Biochemist: The target is the beta subunit of a C-deglycosylation enzyme from Actinomycetes: MFRERIIVDDSLAVTPDGYELAVRLPWYRALPVSAIEQLEVTLDGARAPDDAITFEVNGRARTLAEARGDWDDVWYVLDDALVRVAAPAPGPAGGTHELQVVLGVRIPYLPVAGKPLLMTERCTKTMPAKETAA

The starting binder, our first reference, is a nanobody: EVQLVESGGGLVQTGDSLRLSCAASGSISSYFELAWFRQAPGKQRELVARVFNDGTTQYADFAKVRFTISRDTAKQTVYLQMSSLRPEDTAVYYCAVRDEFRPYWGQGTQVTVSS

Folding the sequences together gives this model.
């Protein structure tokens, strides 16, 4: 149930450098941005390289490597994260495409053997690609 | 509130080793994660290494071979052993700990690596 909201419906859009989508935290409480251990994006079977992904909440874009050190920032459950991918865009706008996101997050208040529990969830949706405003 | 005091920074030459220490005012076993961060002028603070309460460690890619995080729970101290230092390691190094609610930060210690 929570995993279905990872991908925000109809959020896939073409950008000059690739594509973007909106992602939501699949949890019932806010988590620190540094809780993100894994964020994978696959478009039409093509998995984006980790270094092609940026993640934006609270008006600040960051790479996955930078997010690990971002101990002071928080991702709220009702906030869309803007995920931008510098990789081959989908075909012409208007077609339908398959998005898959794998999101692994640590839950700081649920320790298991002295380490926060790692929760990994997968979401797959199909949707059209739209063009972003310039 | 825990207080963290870093020490051991200074001016060193390329290729040198240096050990940073972080003395905590309370029990470091009360925290789920202990970490070292660094911040170079004009850059964002970045994670160097962290250790979980079970002893498991993780390192940034630049640190994996050259740096070692450790702790001494009897002395309430966290260490960062740095070797093969390079000019790009020049930064203020911060000790940090976190419980389930928030991080706690030290004041930082300067490391400067000259050619």
């Amino acid at each position: 149930m929570f995993r279905e909201r990872i991908i925000v419906d109809d959020s896939l859009a073409v950008t000059p450098d690739g594509y973007e989508l909106a992602v939501r935290l699949p949890w019932y409480r806010a988590l620190p941005v540094s809780a993100i251990e894994q964020l994978e994006v696959t478009l039409d079977g093509a998995r984006a390289p980790d270094d092609a992904i940026t993640f934006e909440v609270n008006g600040r874009a960051r790479t996955l490597a930078e997010a690990r050190g971002d101990w002071d920032d928080v991702w709220y459950v009702l906030d869309d994260a803007l995920v931008r991918v510098a990789a081959p865009a989908p075909g012409p706008a208007g077609g339908t495409h398959e998005l898959q996101v794998v999101l692994g997050v640590r839950i700081p208040y649920l320790p298991v053997a002295g380490k926060p529990l790692l929760m990994t969830e997968r979401c797959t949706k199909t949707m059209p690609a739209k063009e972003t405003a310039a | 509130e825990v207080q963290l005091v870093e020490s051991g920074g200074g001016l060193v030459q390329t290729g040198d080793s240096l050990r940073l220490s972080c003395a905590a005012s309370g029990s470091i076993s009360s925290y789920f994660e202990l970490a070292w961060f660094r911040q170079a002028p004009g850059k964002q603070r970045e994670l160097v290494a962290r250790v979980f309460n079970d002893g498991t460690t993780q390192y940034a890619d630049f640190a994996k071979v050259r740096f070692t995080i450790s702790r001494d729970t009897a002395k309430q101290t966290v260490y960062l052993q740095m070797s093969s230092l390079r000019p790009e390691d020049t930064a203020v190094y911060y000790c940090a700990v976190r419980d389930e609610f928030r991080p706690y930060w030290g004041q930082g210690t300067q490391v400067t690596v000259s050619s």

Where do they meet?

Structural biologist: Largely at target loops. The nanobody's CDR1, CDR3 and framework surround target Trp71, while CDR2 lies along target Gly114, Lys115 and Pro116. Numbering runs sequentially along each chain, without an antibody scheme. Every structure here is predicted, and every binding outcome is inferred from those structures, never measured.

Biochemist: What does the nanobody swap R98Y do?

Structural biologist: Arg98 in CDR3 rests against target Trp71 and hydrogen-bonds to its backbone and to target Ser34. With tyrosine, predicted affinity is far lower. No reliable pose emerges, perhaps because a rigid ring cannot reproduce arginine's flexible reach and hydrogen bonding.

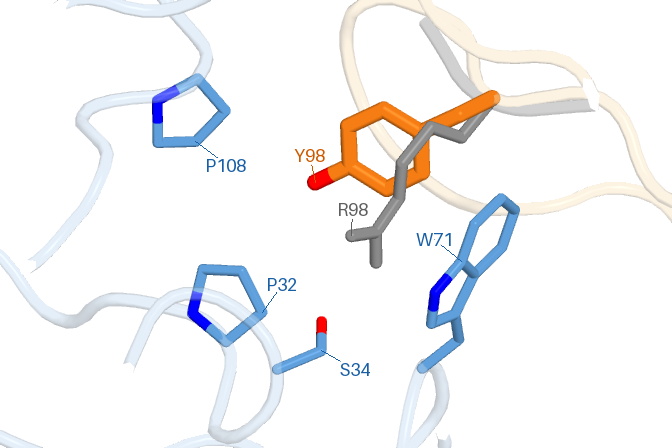
R98Y overlaid on the reference pose, with the old side chain gray, the new one orange, and target Pro32, Ser34, Trp71 and Pro108 blue. These views use one predicted model apiece and draw its polar contacts as dashes; the discussion ignores those that don't recur across predictions.

Biochemist: And D54H, in CDR2?

Structural biologist: Asp54 touches target Lys115. Predicted affinity is about the same, so the reference stays. His54 meets target Pro111, and target Gly114 trades its hydrogen bond with binder Asn53 for one with binder Thr56. The gains and losses may cancel.

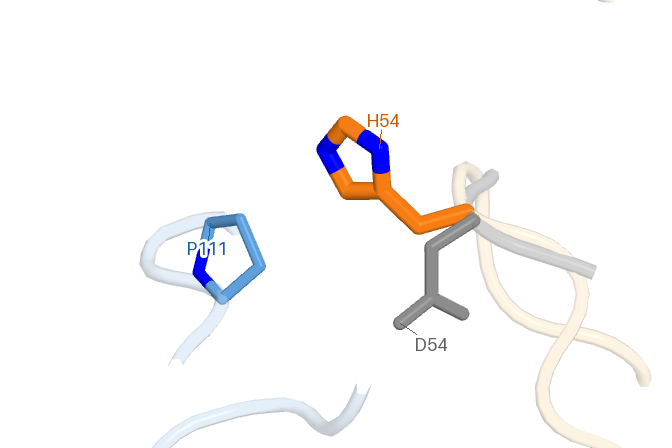
D54H beside target Pro111, with the old binder overlaid on the new pose.

Biochemist: What about A96G?

Structural biologist: Ala96 in CDR3 sits against target Trp71. Removing its methyl leaves predicted affinity essentially unchanged. Glycine only grazes the ring, and binder Arg98 loses its bond to target Ser34, so neither contact seems essential. The swap is not kept.

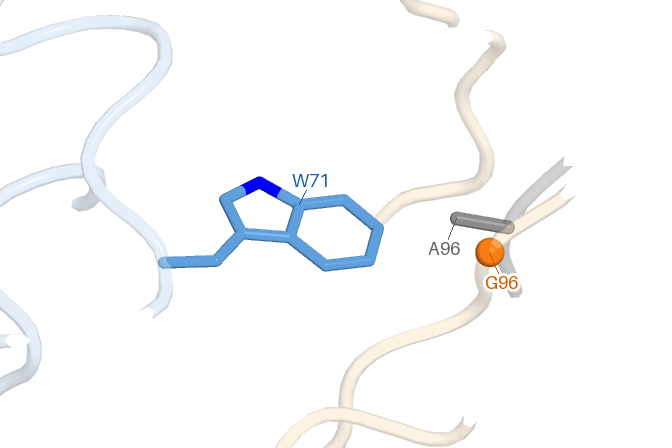
A96G beside target Trp71.

Biochemist: How does R98F fare?

Structural biologist: It replaces the arginine that bonds to target Ser34 and Trp71, and predicted affinity is much lower. The design has no dependable placement. Phenylalanine's side chain cannot donate hydrogen bonds, and an aromatic ring is apparently no substitute.

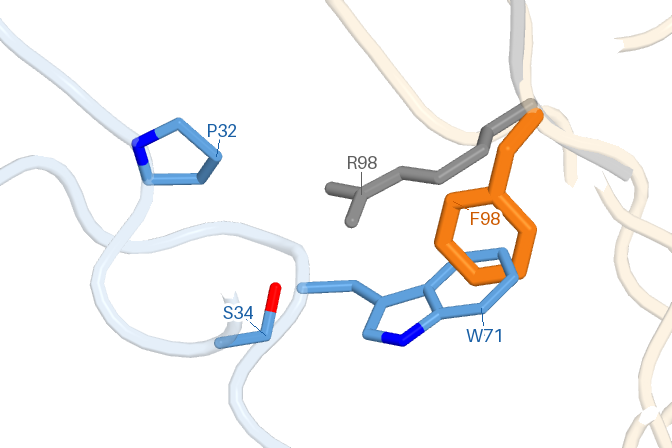
R98F overlaid on the reference pose, near target Pro32, Ser34 and Trp71.

Biochemist: What happens with R50H+T56W+R98V?

Structural biologist: In CDR2, Arg50 forms a salt bridge with target Glu37 and Thr56 touches target Lys115, while CDR3's Arg98 holds target Ser34 and Trp71. This design's predicted affinity is far lower, with no trustworthy pose. Losing both arginines is a plausible cause, but the three effects cannot be separated.

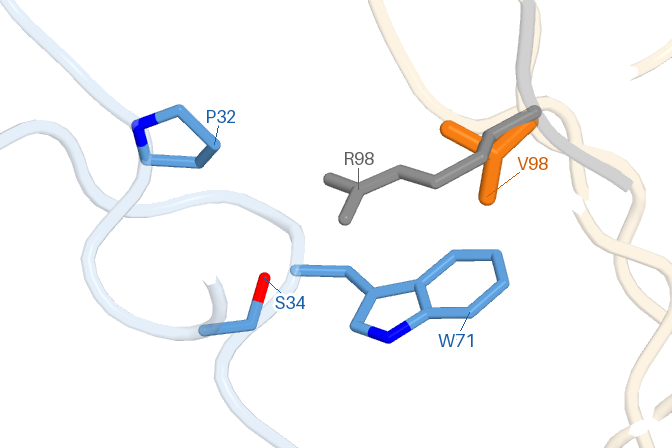
R98V overlaid on the reference pose, near target Pro32, Ser34 and Trp71.

Biochemist: And A35Y+F52W+P103D?

Structural biologist: Ala35 in CDR1 and Pro103 in CDR3 flank target Trp71, and Phe52 in CDR2 contacts target Lys115 and Pro116. Predicted affinity comes out much lower, and the binding geometry is uncertain. Larger rings might crowd the interface, or aspartate might sit poorly beside the tryptophan.

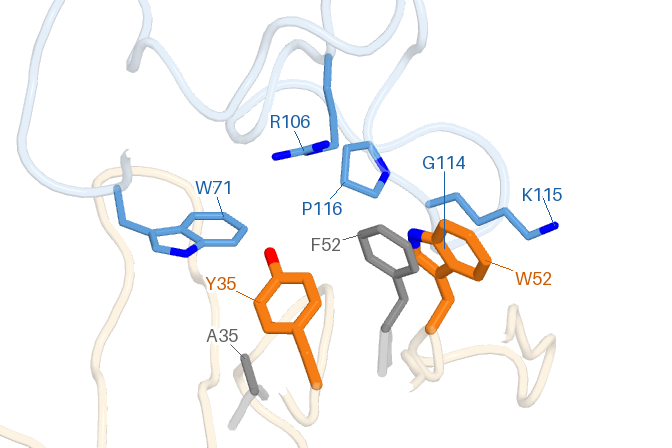
F52W and A35Y with target Trp71, Arg106, Gly114, Lys115 and Pro116.

Biochemist: What does R98P give?

Structural biologist: Without the arginine reaching target Ser34 and Trp71, predicted affinity is far lower. No convincing complex forms in the prediction. Proline lacks arginine's donors and length, and may also distort the base of CDR3.

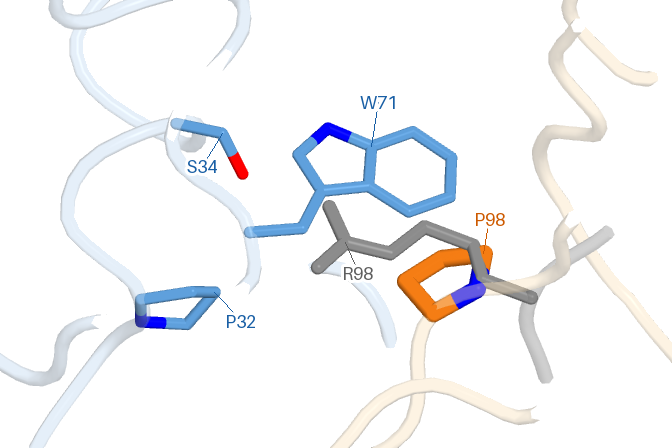
R98P near target Pro32, Ser34 and Trp71.

Biochemist: How about D54P?

Structural biologist: Asp54 lies against target Lys115, and replacing it leaves predicted affinity about level. Pro54 touches target Gly114 and Lys115. Binder Glu100 gains a salt bridge to target Arg29, while binder Asn53 loses its backbone bond. As with histidine, the negative charge at 54 looks dispensable. The reference stands.

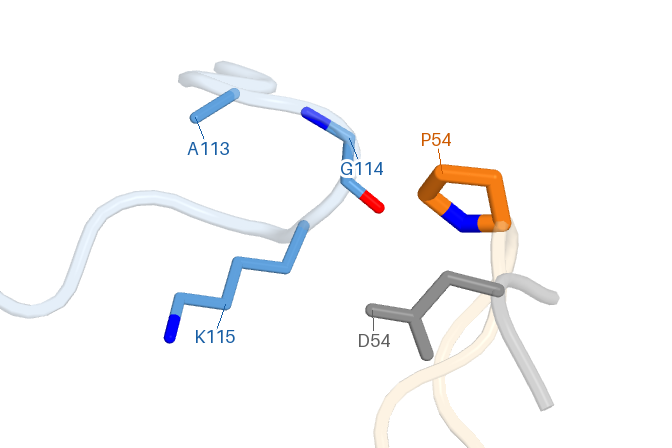
D54P beside target Ala113, Gly114 and Lys115.

Biochemist: And R98I?

Structural biologist: The old contacts are again with target Ser34 and Trp71. Predicted affinity is lower, though the drop is smaller than for the other swaps here. The pose is unresolved, so contacts cannot explain that difference. Hydrophobic bulk alone seems unable to replace arginine.

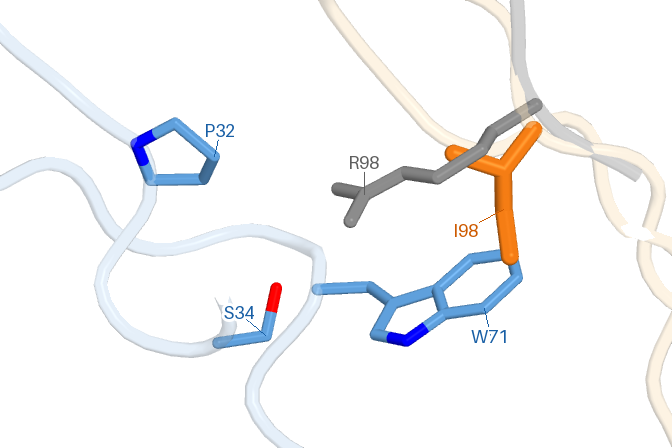
R98I overlaid on the reference pose, near target Pro32, Ser34 and Trp71.

Biochemist: What comes of A96S?

Structural biologist: Ala96 presents its methyl to target Trp71. Serine makes predicted affinity much lower and leaves no reliable pose. Since glycine is tolerated, the likely problem is fitting an extra, polar hydroxyl into a tight, nonpolar space.

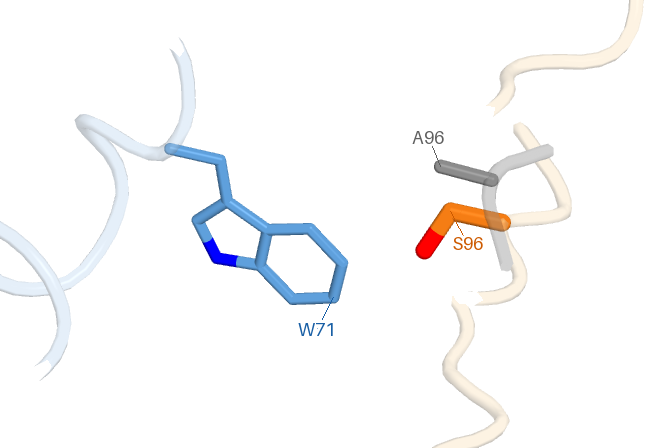
A96S beside target Trp71.

Biochemist: What about T57A?

Structural biologist: Thr57 in CDR2 has no consistent contact with the target. Predicted affinity is higher, and this design becomes the reference. Alanine makes no lasting contact either, but binder Asp54 gains a backbone-to-backbone hydrogen bond with target Gly114. The effect is probably indirect, through how CDR2 settles.

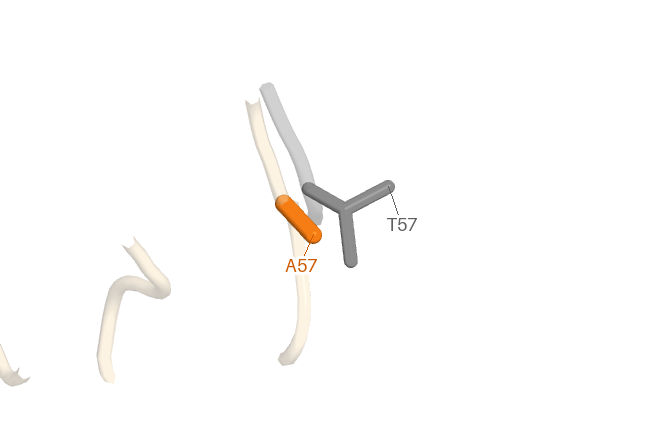
T57A, with no target residue close enough to draw.

Biochemist: With Ala57 carried forward, what does N53H do?

Structural biologist: Asn53 in CDR2 nestles against target Gly114, their backbones hydrogen-bonded. Histidine gives lower predicted affinity. It scarcely reaches that glycine, suggesting the ring hinders a close approach. The bond alone may not explain this, since both swaps at 54 lose it without a net cost.

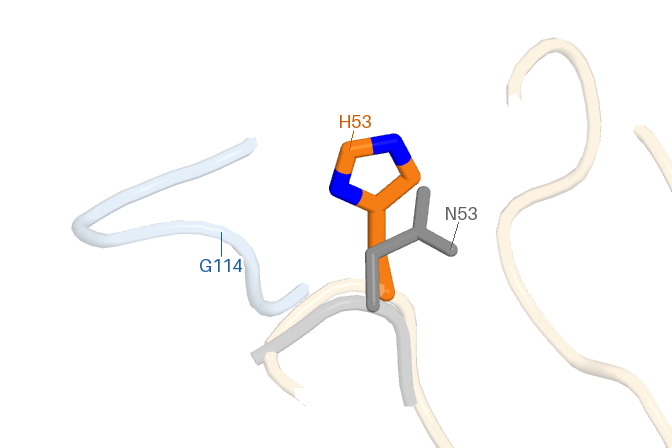
N53H beside target Gly114.

Biochemist: And F32S+E33Y+D54E?

Structural biologist: In CDR1, Phe32 contacts target Pro108 and Pro116, and Glu33 contacts target Trp71. Binder Asp54 bonds to target Gly114 and touches target Lys115. Together the swaps leave predicted affinity far lower, without a credible pose. Removing the phenyl ring from the prolines could contribute, though this design cannot isolate it.

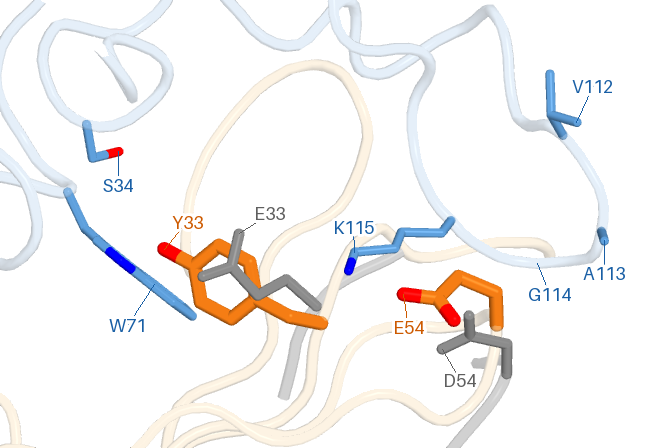
E33Y and D54E overlaid on the reference pose, near target Ser34, Trp71, Gly114 and Lys115.

Biochemist: How does E33M+D99S+P103A fare?

Structural biologist: Binder Glu33 and Pro103 both border target Trp71, while Asp99 in CDR3 has no regular target partner. Predicted affinity is far higher, making this the new reference. Met33 touches target Ser34 and Trp71, Ala103 keeps the tryptophan contact, and Ser99 still lacks a partner.

Elsewhere, binder Phe32 reaches target Pro32, and framework Leu47 meets target Gly69. Target Ser34 gains a hydrogen bond from binder Arg50 to its backbone and loses the one from binder Arg98. Methionine plausibly suits the tryptophan's surroundings better than a carboxylate, but the credit belongs to the three swaps jointly.

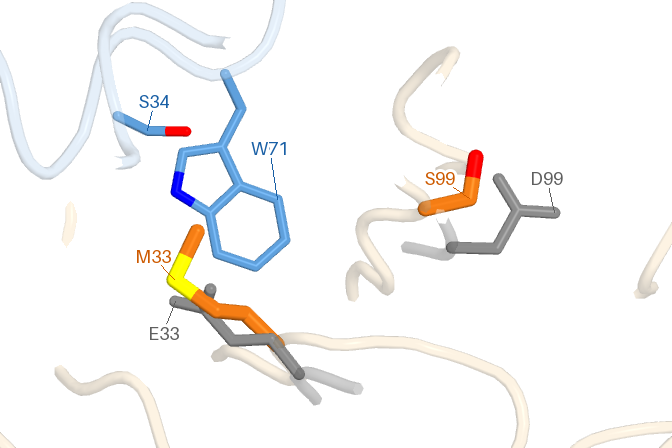
E33M and D99S with target Ser34 and Trp71.

Biochemist: On that reference, what does F32L do?

Structural biologist: Phe32 lies against target Pro32, Pro108 and Pro116. With leucine, predicted affinity is much lower. Leu32 keeps the latter two but misses target Pro32. Binder Asp54 gains a salt bridge to target Lys115, but binder Met33, Arg50 and Trp105 lose interactions with target Ser34, Arg68 and Trp71, respectively. A broad aromatic face probably spans the prolines better and steadies the wider interface.

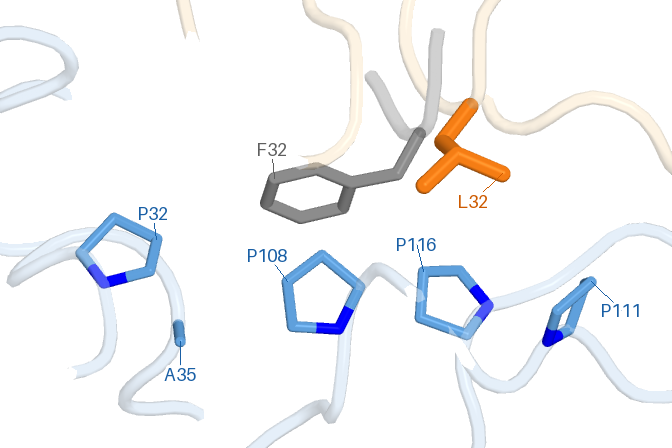
F32L among target Pro32, Ala35, Pro108, Pro111 and Pro116.

Biochemist: Which design is best overall?

Structural biologist: The one carrying E33M+T57A+D99S+P103A. Its predicted affinity is far higher than the starting nanobody's, though confidence in the modelled interface is moderate. Its sequence is: EVQLVESGGGLVQTGDSLRLSCAASGSISSYFMLAWFRQAPGKQRELVARVFNDGTAQYADFAKVRFTISRDTAKQTVYLQMSSLRPEDTAVYYCAVRSEFRAYWGQGTQVTVSS

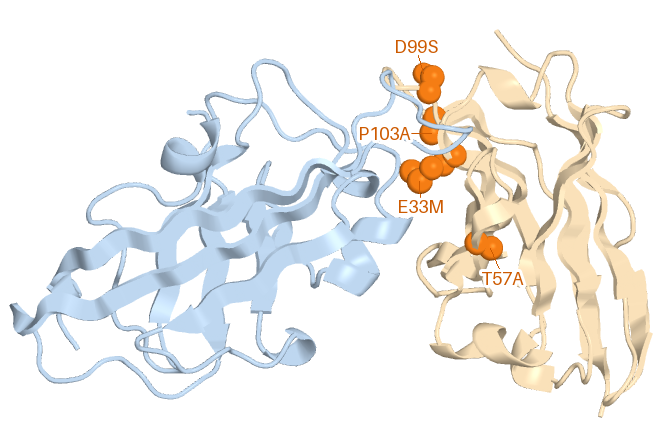
The whole final complex, with the target pale blue, the binder pale orange and side chains that differ from the start as orange spheres.

Biochemist: So what does this target want from a binder?

Structural biologist: The predictions favor a snug, largely nonpolar enclosure for target Trp71, built from binder Met33, Ala35, Phe37, Ala96, Ala103 and Trp105, with Arg98 bonding to the tryptophan's backbone. Met33 and Ala103 are supported only as a set with Ser99. They also favor phenylalanine at binder position 32 against the target's prolines, and a CDR2 that hugs target Gly114, with Asn53 in contact and Ala57 helping indirectly. Binder Arg45 and Arg50 pair with target Asp72 and Glu37, though no swap isolates their value.

On the binder, position 54 tolerates histidine or proline. The predictions argue against replacing Arg98, or placing leucine at 32, histidine at 53 or serine at 96.